Mutations in a minibinder designed against a PadR family regulator

The target is a PadR family transcriptional regulator from Acaryochloris.

Target sequence: MSELNLRLTPNQEVILAALRLHRRYGLEILAAIENSGGKQIGFNSLYPNLKKLEHKGLVQSEWGDEPPEEHSGARRKYYRITDVGIRALDLKQELLAGVSAWIPETEGA

Starting binder sequence: SPYRPLDLSPEEIALVRSMVEAYDATGDLRPFDDEQRQRVADIVMAFSKANGIPVDYDSGDSEQFIDVLRAALAAQ

Modelled complex:
């Protein structure tokens, strides 16, 4: 099976993980990572990487129906993981499990 | 400025300026909300693309990101 280029940077991995079970907006993604003891990432990395992930088809975005009234009319952009994004996370998990379990064959003398 | 400017609104210019000033003063960008952060990130990506500026968006700090904003302001 030919794999698509599904390489993820560490920041992209944790962003996808934050979206695996939940549709979230940007600050909510950051909160999920921080509250789970993950490496903190800045919005200088979050939003550009969300755009890259969307370009690669690993996430999709949509604007919320209405902004919060207290937020000066601001709208929130929500992200959700796609089936391809889920597969990318699964491939990383499979790689790590394979590396962890690998042992060399015994050489013949 | 050697860079090609973006067509930024007065509100966008004010936002970028306030973020650069907050970064320079304390480095604390938490007061900026989700839409403000998204808008600034869009500006950085648009300016860097239009001007061929390579940016490492996986950097552990914001310095390069802020430098692009400084350049975008200077080009105005």
């Amino acid at each position: 099976m030919s794999e698509l280029n599904l390489r993820l940077t560490p920041n992209q991995e944790v962003i996808l993980a934050a979206l695996r079970l939940h549709r979230r907006y940007g600050l909510e993604i950051l909160a999920a990572i921080e509250n789970s003891g993950g490496k903190q990432i800045g919005f200088n990395s979050l939003y550009p990487n969300l755009k890259k992930l969307e370009h690669k088809g690993l996430v999709q975005s949509e604007w919320g129906d209405e902004p919060p009234e207290e937020h000066s009319g601001a709208r929130r952009k929500y992200y959700r993981i796609t089936d391809v994004g889920i597969r990318a996370l699964d491939l990383k998990q499979e790689l790590l499990a394979g590396v962890s379990a690998w042992i060399p064959e015994t050489e013949g003398a | 400025s050697p860079y090609r400017p973006l067509d930024l609104s007065p509100e966008e210019i004010a936002l970028v300026r306030s973020m650069v000033e907050a970064y320079d003063a304390t480095g604390d960008l938490r007061p900026f909300d989700d839409e403000q952060r998204q808008r600034v990130a869009d500006i950085v990506m648009a300016f860097s693309k239009a001007n061929g500026i390579p940016v490492d968006y996986d950097s552990g700090d914001s310095e390069q990101f802020i430098d692009v904003l400084r350049a975008a302001l200077a080009a105005q």

All structures and binding effects described here are computed predictions, not experimental measurements.

The first candidate changes Y to P at position 57 and S to D at position 62, and far underperforms the starting design, the initial reference, in silico. In the reference, binder loop residue Y57 rests against target P48 and K52 and makes backbone hydrogen bonds to S45 and N49, while binder S62 in helix 3 bonds to target N44. The candidate has no reliable bound structure. Proline lacks an amide hydrogen and may distort the loop, although either mutation could be responsible.

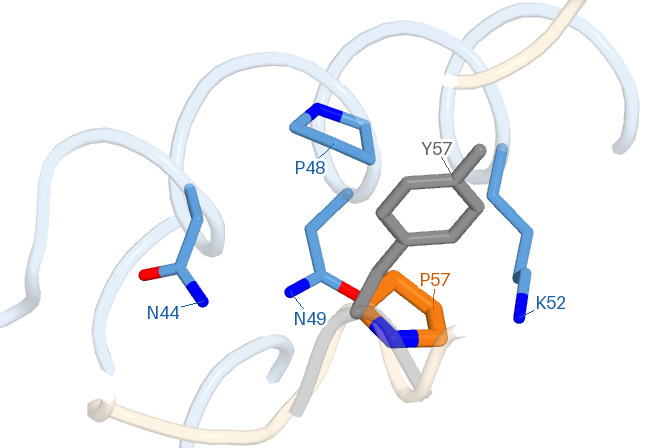
Y to P at binder position 57, with the old side chain gray, the new one orange and target N44, P48, N49 and K52 blue. These views use one predicted model apiece and draw its polar contacts as dashes; a bond that most other predictions lack is treated as absent in the text.

Changing Q to H at position 64, in helix 3, is expected to reduce affinity. Neither side chain touches the target consistently. Elsewhere, binder Q38 gains contact with target K77, but hydrogen bonds disappear from binder Y57 to target N49 and from binder D61 and S62 to target N44. The effect therefore appears indirect.

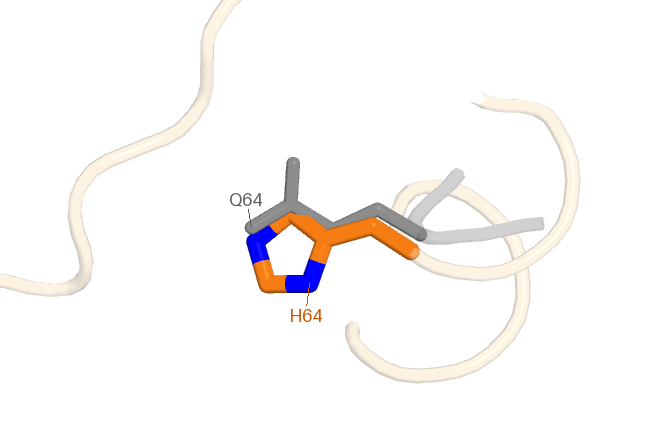
Q to H at binder position 64, with no target residue near enough to draw.

With R to F at position 37 and S to D at position 62, the modelled interaction gets weaker. Binder R37 in helix 2 lies against target L27, F43 and Y47, and F37 keeps only the aromatic partners. Binder D62 meets target G42 and F43 and bonds to the backbone of F43 and N44. Binder M19 and F65 both lose target F43, perhaps displaced by the rigid new ring, though the mutations cannot be judged separately.

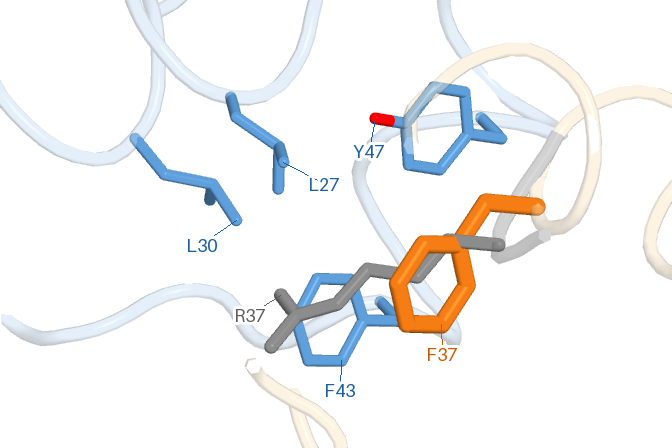
R to F at binder position 37, with target L27, L30, F43 and Y47.

A candidate with Q to L at position 38 outperforms the reference in silico. The glutamine, in helix 2, touches target Y47 and hydrogen bonds to Y79. Leucine gives up that bond, keeps Y47 and adds W63 and K77 on the target's strands. Covering the tryptophan ring and the lysine's hydrocarbon stem plausibly outweighs the lost bond. This candidate becomes the reference.

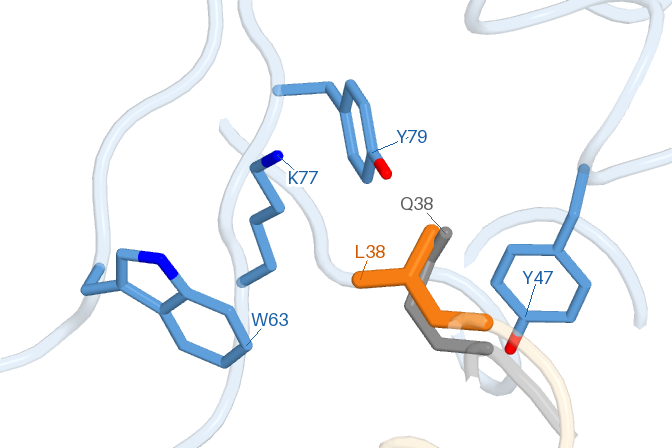
Q to L at binder position 38, with target Y47, W63, K77 and Y79.

When D to V at position 34 accompanies F to H at position 65, the modelled interaction gets much weaker. In the reference, binder D34 in helix 2 hydrogen bonds to target Y47, and binder F65 in helix 3 covers target F43 and N44. Valine cannot make that side-chain bond, and histidine is more polar than phenylalanine. Either could matter, but the candidate finds no dependable binding position from which to tell.

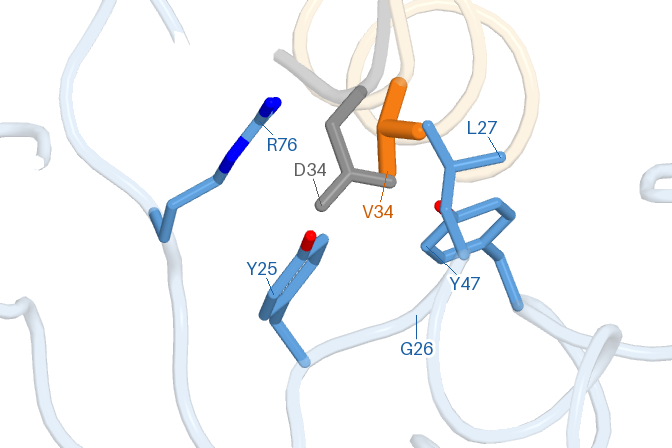
D to V at binder position 34, laid onto the earlier design's pose, with target Y25, G26, L27, Y47 and R76.

The pairing of L to V at position 29 and A to M at position 41 is expected to reduce affinity sharply. Binder loop residue L29 reaches target F43, whereas the shorter valine falls away. In helix 2, binder A41 touches target P48, and methionine extends to N44 and Y47 as well. Despite new polar contacts elsewhere, binder M19 loses target F43, and binder M45 and Y57 lose target K52. The larger residue may wedge the helices apart, but its effect is not isolated.

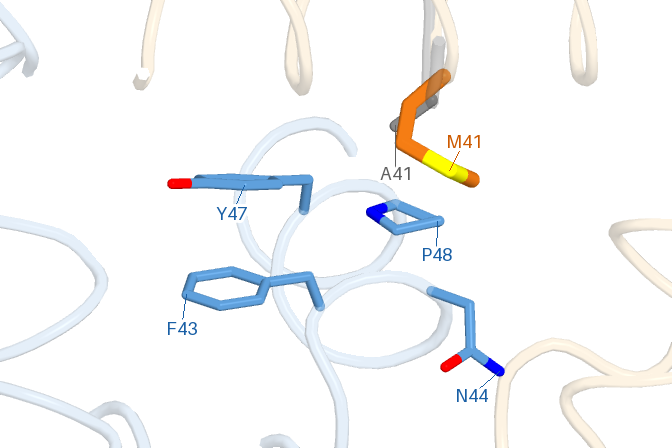
A to M at binder position 41, with target F43, N44, Y47 and P48.

Mutating Y to T at position 57 and D to Q at position 58 gives a candidate that underperforms badly in silico. In the reference, the binder's Y57 ring lies on target P48 and K52, and its D58 hydrogen bonds to target T9 and N49. No credible complex emerges for the candidate. Losing the ring, the charge or both may unseat this loop.

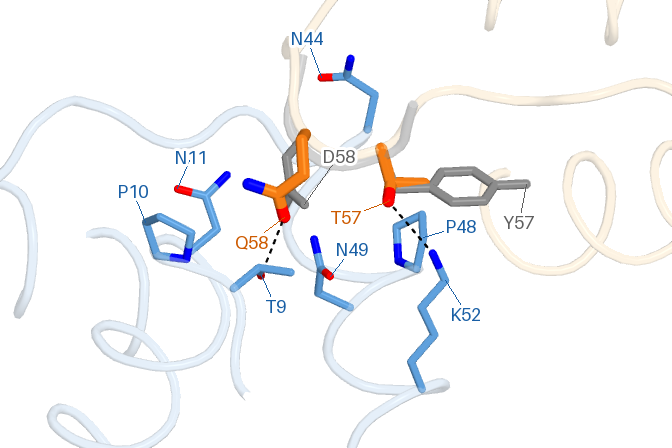
Y to T at binder position 57 and D to Q at position 58, with target T9, P10, N11, N44, P48, N49 and K52.

With L to W at position 38, predicted affinity is essentially unchanged. Leucine contacts target Y47, W63 and K77, while tryptophan lies against K51 and K77. The site seems to accommodate a large ring by exchanging partners, with no net benefit. The reference keeps L38.

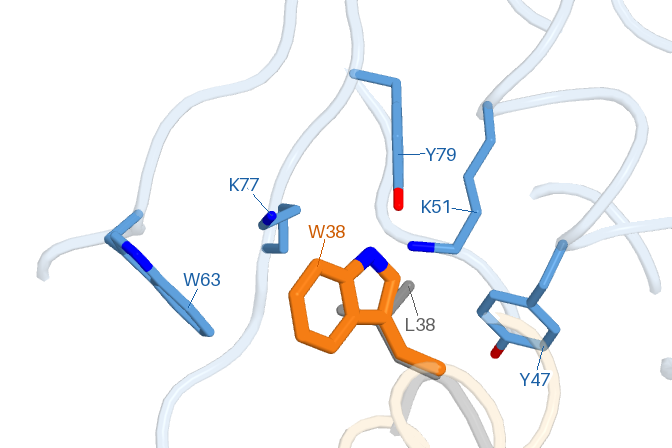
L to W at binder position 38, with target Y47, K51, W63, K77 and Y79.

The next candidate carries M to V at position 45 and D to R at position 61, and its modelled interaction is far weaker. Binder M45 in helix 2 spans target P48, K51 and K52, but valine misses K52. Binder loop position 61 keeps its backbone bond to target N44 despite the charge reversal. Binder Y57 loses its bond to target N49, and binder S62 leaves N44, suggesting that one or both mutations loosen the loop.

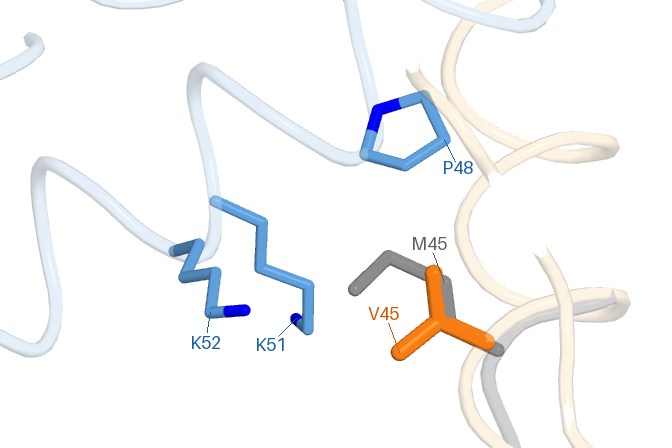
M to V at binder position 45, with target P48, K51 and K52.

Substituting E to D at position 35 is expected to reduce affinity. The glutamate in helix 2 rests on target W63, whereas aspartate only grazes W63 and R75. Binder D34 picks up target L27, but binder L38 loses W63, binder M45 loses K52, and binder Y57 loses its bond to N49. Since the charge is conserved, side-chain reach is the likely issue.

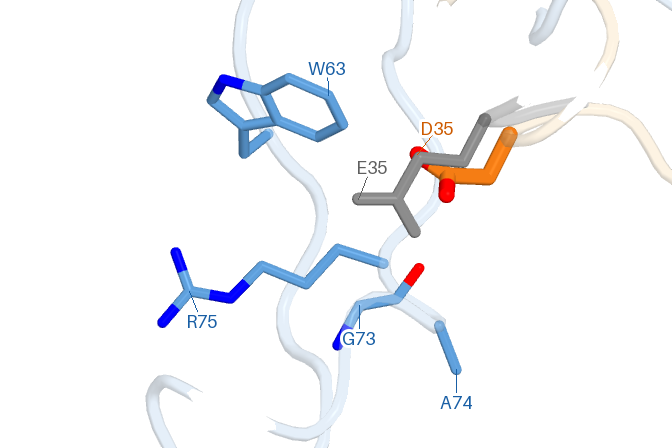
E to D at binder position 35, with target W63, G73, A74 and R75.

Combining D to T at position 34 with F to R at position 65 makes the modelled interaction much weaker. The binder docks differently: its T34 touches target A31 and bonds to N35, in place of the aspartate's bond to Y47. Binder R65 has no lasting partner, where phenylalanine covered target F43 and N44. This second joint replacement suggests that at least one of these residues helps fix the binding orientation.

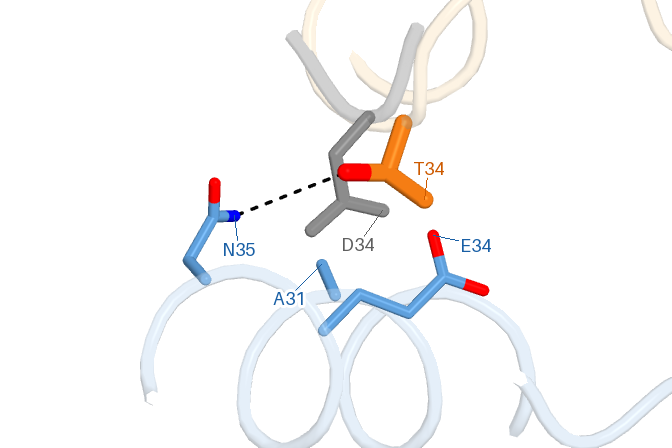
D to T at binder position 34, with the old binder laid onto the new pose, beside target A31, E34 and N35.

A candidate with L to I at position 29 performs on a par with the reference in silico. Both isomers contact target F43, and binder D34 gains contact with target L27 and a bond to its backbone. A hydrophobic side chain of equal size appears to serve equally well, and L29 is retained.

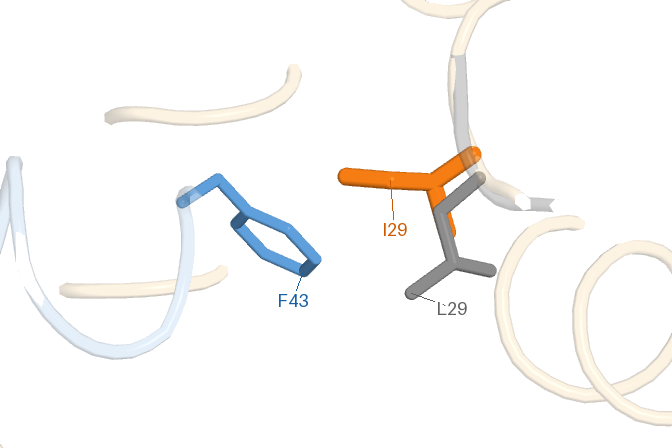
L to I at binder position 29, with target F43.

Together, L to V at position 29 and M to V at position 45 are expected to reduce affinity greatly. Binder V29 does reach target F43 this time, but binder V45 again misses target K52. Binder Y57 again loses its bond to target N49, and binder S62 its hold on N44. The recurring pattern hints that the long methionine supports the loop, although neither valine is tested alone.

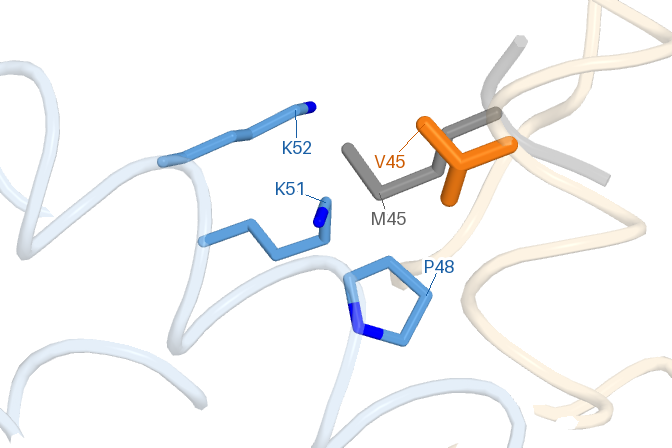
M to V at binder position 45, with target P48, K51 and K52.

Changing D to N at position 61 leaves the modelled interaction about as strong as before. Both residues bond to target N44 through the backbone, which probably explains why the charge is dispensable. Binder E35 gains a salt bridge with target R75 without evident benefit, and the reference stands.

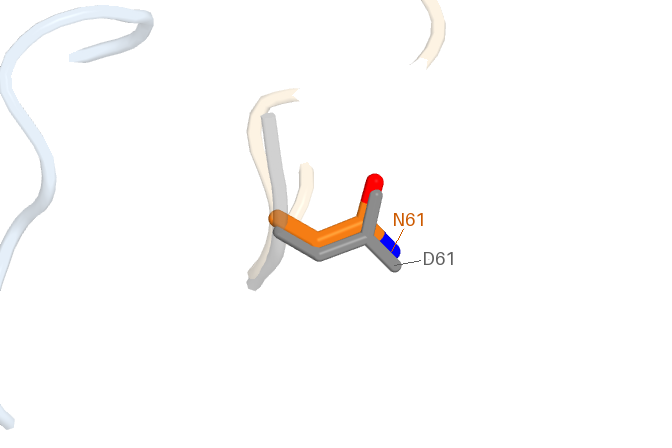
D to N at binder position 61, with no target residue near enough to draw.

The candidate bearing R to S at position 37 and Y to K at position 57 underperforms by a wide margin in silico. In the reference, binder R37 lies on target F43 and Y47, and binder Y57 on target P48 and K52. The candidate cannot be placed with confidence. Serine offers little nonpolar surface, and lysine would put a positive charge near target K52, so either mutation might contribute.

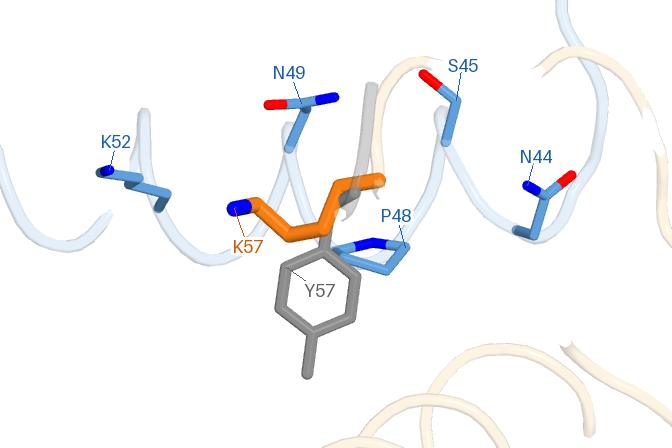
Y to K at binder position 57, with target N44, S45, P48, N49 and K52.

Introducing L to D at position 38 and S to D at position 62 is expected to enhance affinity. Binder D38 gives up target Y47 but keeps W63 and K77, and forms salt bridges with K51 and K77. Where serine bonded to target N44, binder D62 contacts G42 and F43 and bonds to the backbone of F43 and N44, a helix start well suited to a carboxylate. Binder D34 shifts from target Y47 to R76 and K77, and binder E35 pairs with target R75, while binder A41 loses P48 and binder D58 its bond to N49.

Charge complementarity is a plausible explanation, but neither mutation can take sole credit, and D62 also appears in two poorer candidates. Both pass into the new reference.

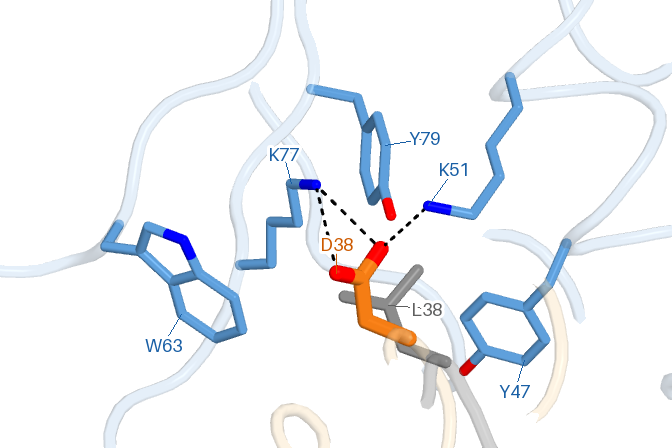
L to D at binder position 38, with target Y47, K51, W63, K77 and Y79.

With R to V at position 37 and Y to F at position 57, the modelled interaction gets stronger. Binder V37 loses target L27 but holds F43 and Y47. Binder F57 drops a contact with target N44, while preserving the packing against P48 and K52 and the backbone bonds to S45 and N49. Binder R30 gains target F43, and binder S59 and F65 gain backbone bonds to N44, though binder M19 loses F43 and binder A41 loses Y47. A compact hydrophobic residue at 37 and a retained ring at 57 may allow closer seating, but their contributions are not separated. Both are carried forward.

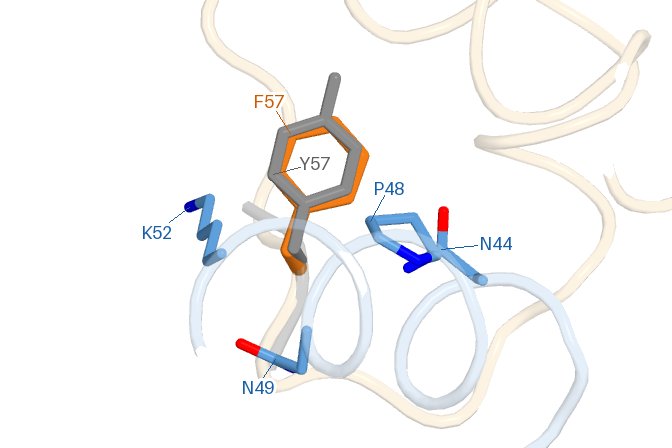
Y to F at binder position 57, with target N44, P48, N49 and K52.

This last candidate is the best overall and far outperforms the starting design in silico, with a confidently predicted interface. It differs from the start by V37, D38, F57 and D62.

Final binder sequence: SPYRPLDLSPEEIALVRSMVEAYDATGDLRPFDDEQVDRVADIVMAFSKANGIPVDFDSGDDEQFIDVLRAALAAQ

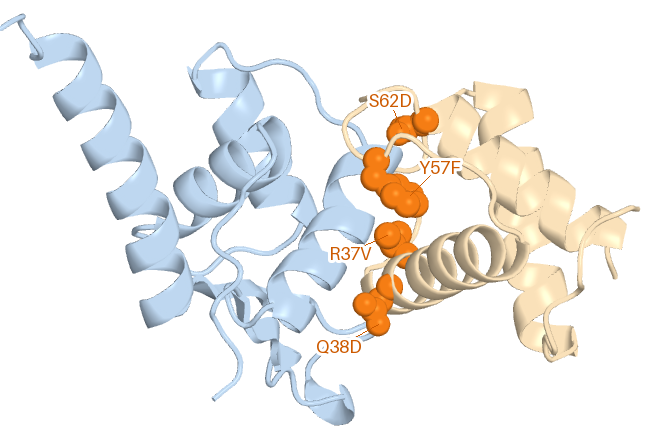
The final complex, with the target pale blue, the binder pale orange and side chains that differ from the start as orange spheres.

The predictions favor nonpolar coverage of the target helix running from F43 to K52. On the binder, this means leucine or isoleucine at 29 and a compact valine at 37 against target F43, a small residue at 41, and methionine at 45 with an aromatic ring at 57 against target P48 and K52. Binder F65 is best kept, as are the backbone bonds from the loop to target N44, S45 and N49. Around this core, the models favor acidic binder residues: D34 and the longer E35 toward target R76, R75 and W63, D38 and D42 toward the lysines, D58 at target T9, and D62 at the helix start. Position 38 also accepts leucine or tryptophan, and 61 accepts asparagine.

The predictions disfavor aspartate at binder position 35 and histidine at 64. With less certainty, because these mutations come in pairs, they also disfavor removing the ring at 57, shortening 29 or 45, enlarging 41, placing phenylalanine or serine at 37, and replacing D34 and F65 together.